The site on DinB, a damage-inducible protein from Acidobacteriota, posed a mixed chemical problem. Greasy methionines and phenylalanines shared the surface with histidines and lysines, so a binder had to cover nonpolar patches without stranding polar groups.

Target sequence: MSLTPNQAKVIADYTLTDYEHERAPTKRVISAVPAGQESYAPSAKCMKSLDLAWHLASSELFFLNGVCSGQFSSGESKRPDHIRNAQDVLAWYEENLPPAVARARQLSAEQLAQVIDFFGMMQLPGVVYLTLMVKHSAHHRGQLSAYLRPMGAKVPGIYGPSGDTQ

Starting 77-residue minibinder: GDDDLDEELRRILREAANGPDPAKRAMARMLLAMFRDPDVPIDEDFLAFVENLELDDEAYERFKKGARQFFGYDLDD

Every structure and outcome here came from prediction, and no affinity was measured. The starting design could not be placed on the target with confidence, and each step was compared with the running best.

## Step 1: F70→M

With F70→M in binder helix 4, the design ranked far better and became the running best. A defined complex emerged, with the M70 side chain against target F63, F118, L132 and H136, and its backbone hydrogen-bonded to target H55, H136 and H140. Flexible methionine may have settled more easily than a rigid ring among these residues, though there was no reliable earlier pose to compare.

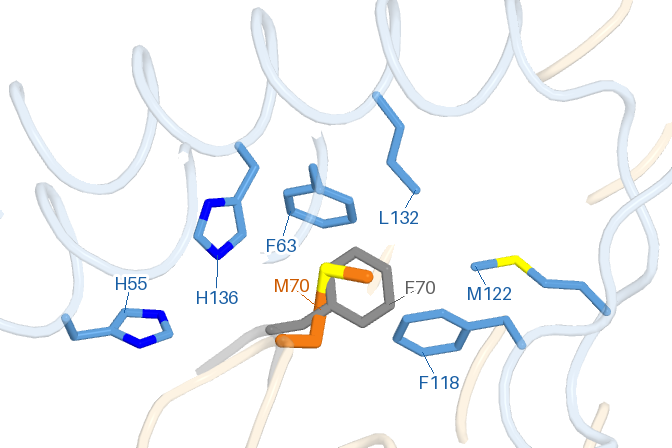
F70→M is shown with target H55, F63, F118, L132 and H136, with the old side chain gray, the new one orange and target residues blue. These views use one predicted model apiece and draw its polar contacts as dashes; the text counts only contacts that most of the models share.

## Step 2: K24→A and D39→L

Computed binding went up with K24→A in helix 2 and D39→L in a loop, and both were kept. Alanine preserved lysine's contact with target M121 but gave up its hydrogen bond to target Q123. Position 39 had no lasting contact in either form. Elsewhere, binder L5 gained target T131 while binder L9 lost target V128. These changes did not clearly explain the improvement.

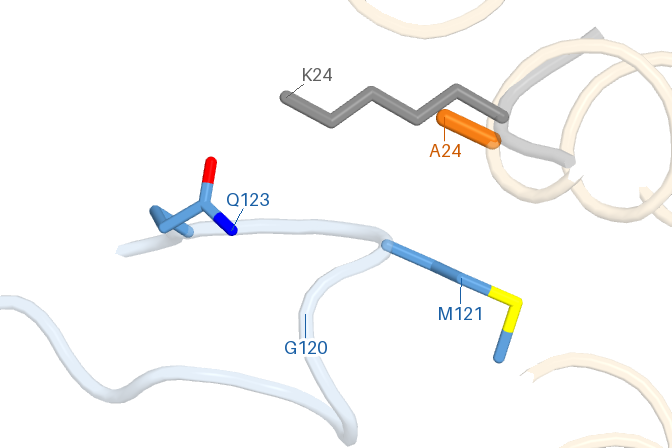
K24→A is shown beside target G120, M121 and Q123.

## Step 3: R36→D and P41→F

The pair R36→D, in helix 2, and P41→F, in a loop, ranked better and joined the running best. Neither residue at position 36 engaged the target steadily. Nor had P41, but the larger F41 reached target Q143 and A146, and binder Y73 gained contact with target M47. The extra buried surface may have helped, although the two mutations were not separated.

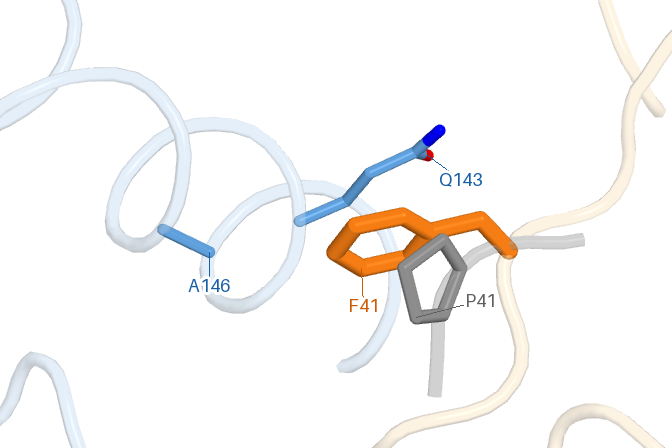
P41→F is shown with target Q143 and A146.

## Step 4: M30→F and G66→L

M30→F in helix 2 and G66→L in helix 4 left the ranking about level, and neither was kept. F30 grazed target H139, where M30 had made no stable contact. G66 had only skimmed target F118, F119 and M121, whereas leucine pressed against F118, M121 and M122. The binder shifted: its L5 and L9 found new partners, but its D6 lost a salt bridge to target K135. Gains and losses apparently cancelled.

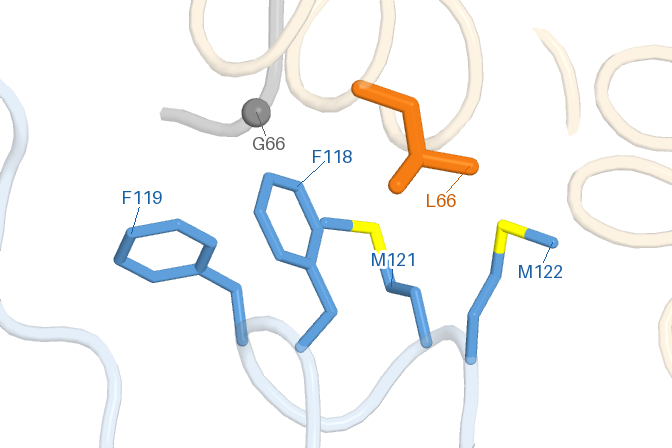
G66→L is shown among target F118, F119, M121 and M122.

## Step 5: L5→D and M70→F

Combining L5→D in helix 1 with M70→F ranked worse, so the running best stood. L5 had rested against target I11 and T131, which the charged aspartate hardly reached. F70 retained methionine's partners and added target M122, L132 and H140, while binder L31 and F63 lost their contacts with target M122 and M121, respectively. A ring could therefore fit at position 70 in this background, and either mutation could have caused the decline.

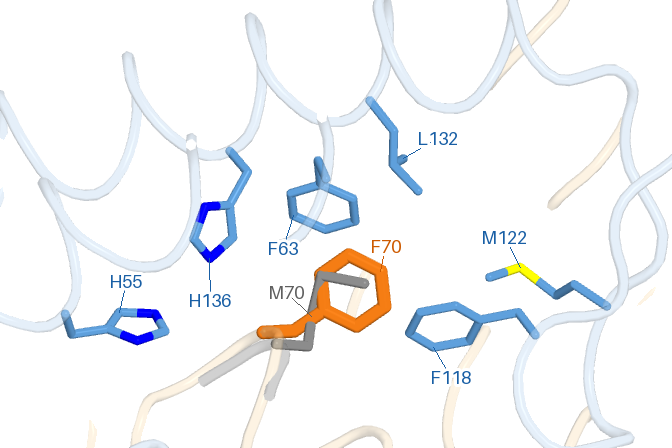
M70→F is shown with target H55, F63, F118, M122, L132 and H136.

## Step 6: V40→Y and Q69→L

Computed binding went down with V40→Y in a loop and Q69→L in helix 4, and both were dropped. V40 had brushed target H139, while Y40 made backbone hydrogen bonds to target H139 and Q143. L69 kept glutamine's contacts with target F62 and F119 but could not hydrogen-bond to the backbone of target G75. Binder Y73 also lost its packing against target M47. These losses may have outweighed the new bonds.

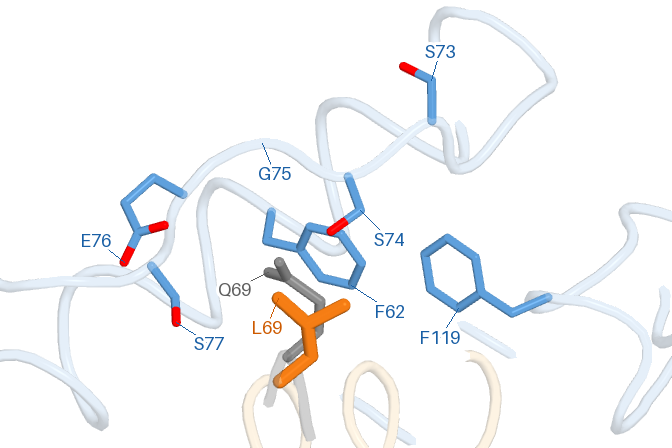
Q69→L is shown near target F62, G75 and F119.

## Step 7: L9→I and R68→D

L9→I in helix 1, together with R68→D in helix 4, ranked worse and was discarded. Isoleucine, which branches closer to the backbone, met target V128 and T131 instead of leucine's partners L132 and K135. The short D68 largely lost arginine's contact with target S77. Backbone hydrogen bonds also rearranged, with binder P38 replacing M34 at target H139. Side-chain shape or reach plausibly mattered.

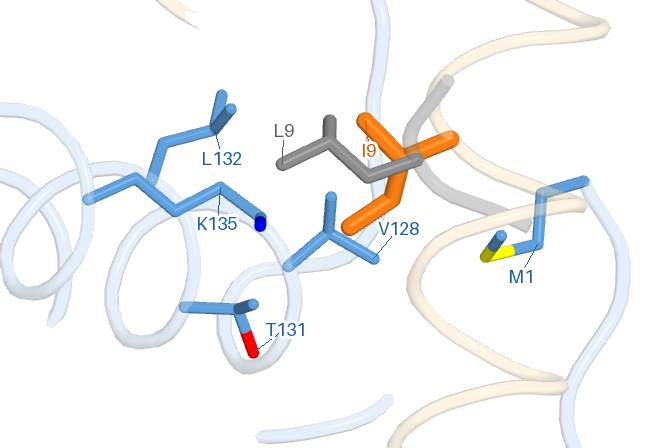
L9→I is shown with target V128, T131, L132 and K135.

## Step 8: M34→K and Y73→D

After M34→K in helix 2 and Y73→D in a loop, the design ranked far worse and was set aside. No reliable complex was predicted. M34 had lain against target H139 and Y73 against target M47, each also forming a hydrogen bond involving backbone. Replacing these largely nonpolar contacts with charges was probably costly, though each mutation's share was unknown.

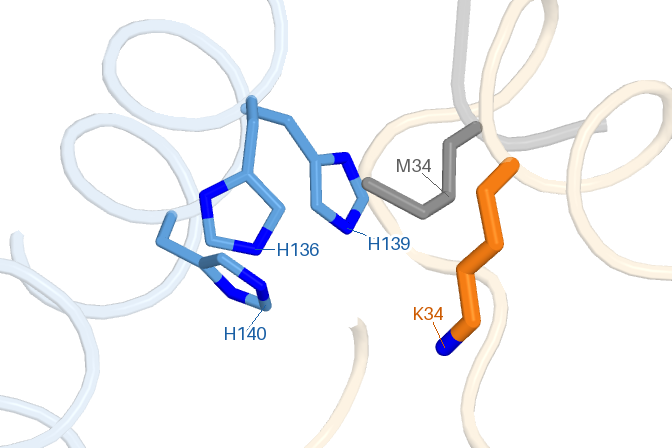
M34→K is shown beside target H136, H139 and H140.

## Step 9: E8→D and R10→H

The ranking hardly moved with E8→D and R10→H in helix 1, leaving the running best unchanged. D8 touched target M1 just as E8 had. R10 had put a positive charge near target K135, which the mostly neutral histidine only grazed. Any relief of repulsion may have been offset by binder F35 losing contact with target L132.

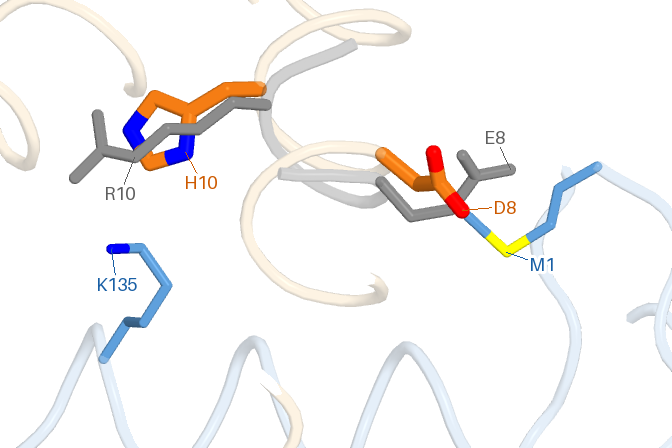
E8→D and R10→H are shown with target M1 and K135.

## Step 10: A23→N and Q69→S

Computed binding went down sharply with A23→N in helix 2 and Q69→S, and neither was retained. Polar asparagine only skimmed target G120 and M121, where alanine had sat against M121, and binder A24 lost that methionine too. Serine kept target F62 but lost F119 and the bond to G75. New contacts from binder D43 and R62 did not compensate. As in step 6, the result suggested value in glutamine's length and amide, without isolating it.

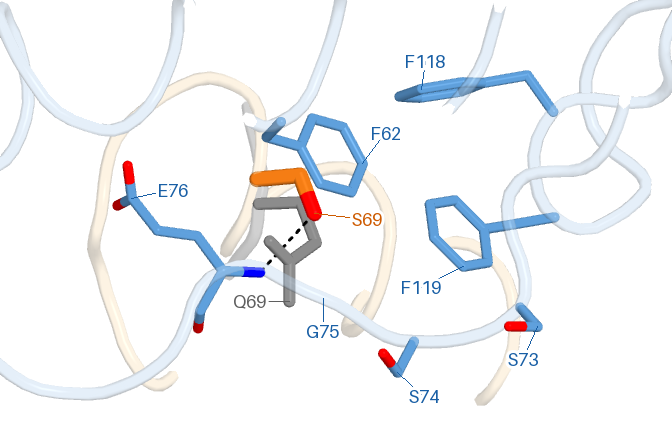
Q69→S is shown near target F62, G75 and F119.

## Step 11: L9→A and V40→A

Trimming two side chains, L9→A and V40→A, ranked far worse, and both were abandoned. The binder's placement became uncertain. L9 had covered target L132 and K135, while V40 had scarcely met target H139. Losing leucine's bulk seemed the likelier cause, although valine might have supported the binder's own fold.

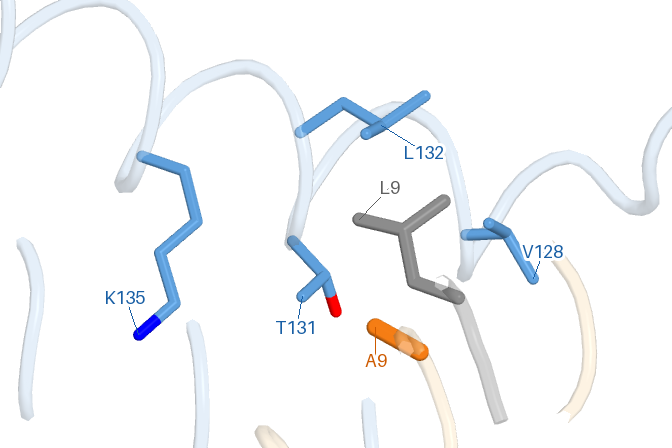
L9→A is shown with target V128, T131, L132 and K135.

## Step 12: L5→D and F35→R

L5→D with F35→R in helix 2 ranked far worse and was not kept. The prediction no longer settled on a pose. F35 had lain against target L132 and K135, so arginine would have brought positive charge to a greasy side chain and a lysine. L5→D had left a pose intact in step 5, which cast suspicion on F35→R or the combination.

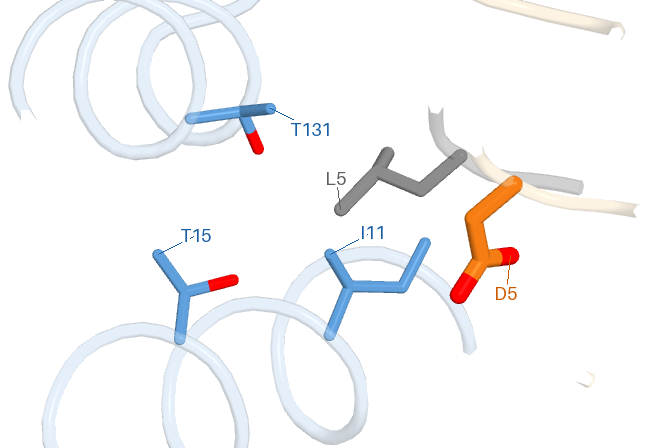
L5→D is shown near target I11, T15 and T131, with the variant laid onto the earlier design's pose.

## Step 13: G66→L

On its own, G66→L sent computed binding far down, so glycine stayed. Leucine turned glancing contacts with target F118 and M121 into packing, but the binder shifted again. Binder A23 lost target M121 and binder M34 lost its bond to target H139, while binder P38 and I42 found new partners. Glycine probably allowed a close approach that leucine obstructed. The milder outcome of step 4 suggested that M30→F had compensated there.

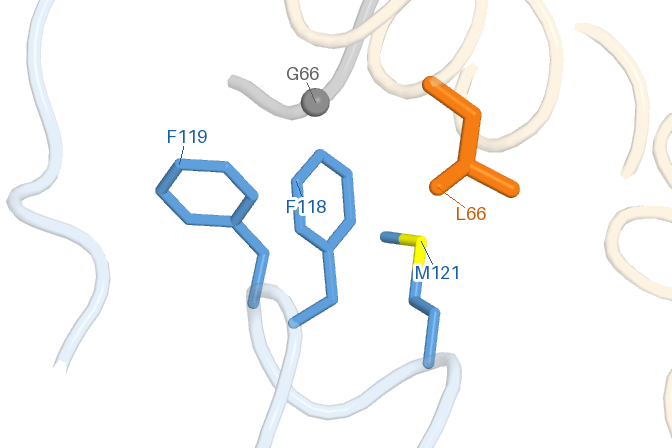
G66→L is shown with target F118, F119 and M121.

## Step 14: R11→Y and M34→Y

The design carrying R11→Y in helix 1 and M34→Y ranked worse, and the running best held. Position 11 made no persistent target contact before or after. Y34 preserved methionine's packing and backbone bond at target H139 and also reached target H140. The contacts offered no explanation for the decline.

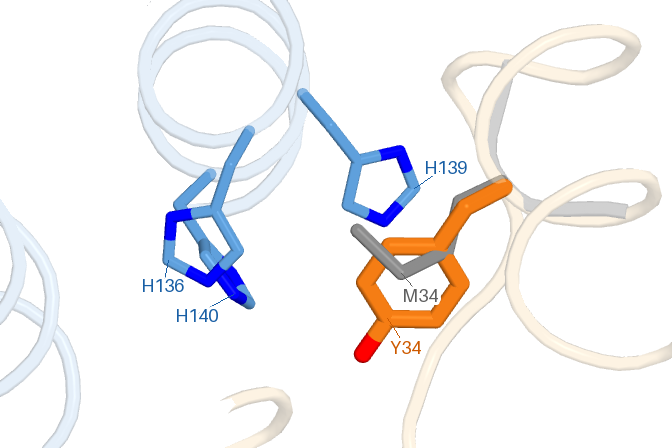
M34→Y is shown beside target H136, H139 and H140.

## Step 15: F41→I

F41→I ranked about the same and was not adopted. Isoleucine gave up the ring's contacts with target Q143 and A146 and merely brushed target C46. Those contacts therefore seemed dispensable, which weakened the explanation offered in step 3.

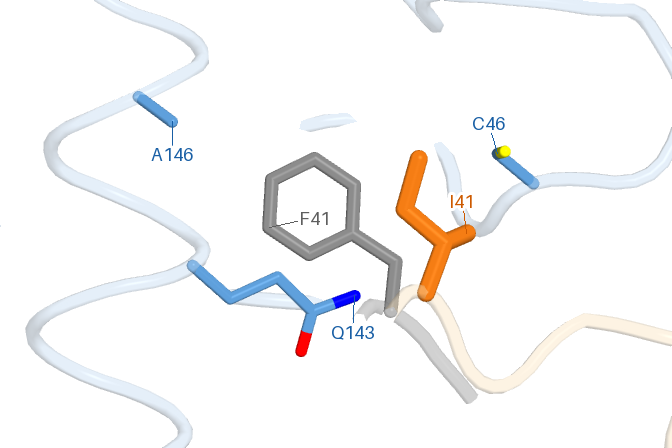
F41→I is shown with target C46, Q143 and A146.

## What the target wanted

The overall best came from step 3. It carried K24→A, R36→D, D39→L, P41→F and F70→M, and ranked far better than the start, with a confidently predicted interface.

Final sequence: GDDDLDEELRRILREAANGPDPAARAMARMLLAMFDDPLVFIDEDFLAFVENLELDDEAYERFKKGARQMFGYDLDD

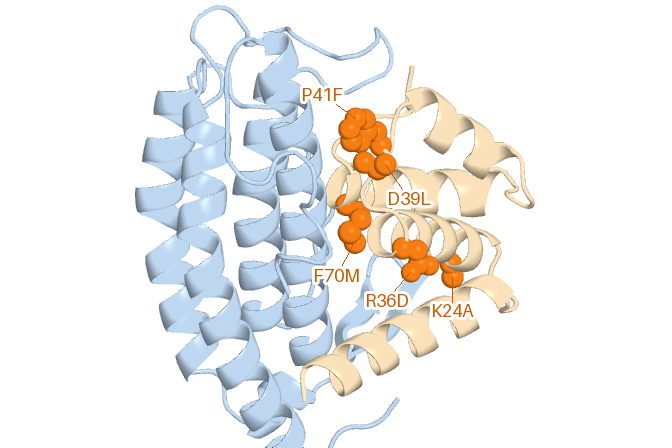
The final complex is shown with the target pale blue, the binder pale orange and side chains differing from the start as orange spheres.

The clearest evidence concerned binder helix 4. The predictions favored methionine at 70, beside target F63, F118 and H136 with its backbone bonded to target histidines, and glycine at 66, close to the target's F118–M121 stretch.

Less directly, from paired mutations, they favored nonpolar binder side chains: L5 against target I11 and T131, L9 and F35 against target L132 and K135, A23 and A24 against target M121, and M34 against target H139. Binder Q69 and Y73 combined packing with hydrogen bonds to the target backbone at G75 and M47. Binder positions 8, 10 and 41 tolerated the alternatives tried.

The predictions argued against charges at binder positions 5, 34, 35 and 73, against shrinking L9 or Q69, and against bulk at 66 that added local contact but displaced the rest of the interface.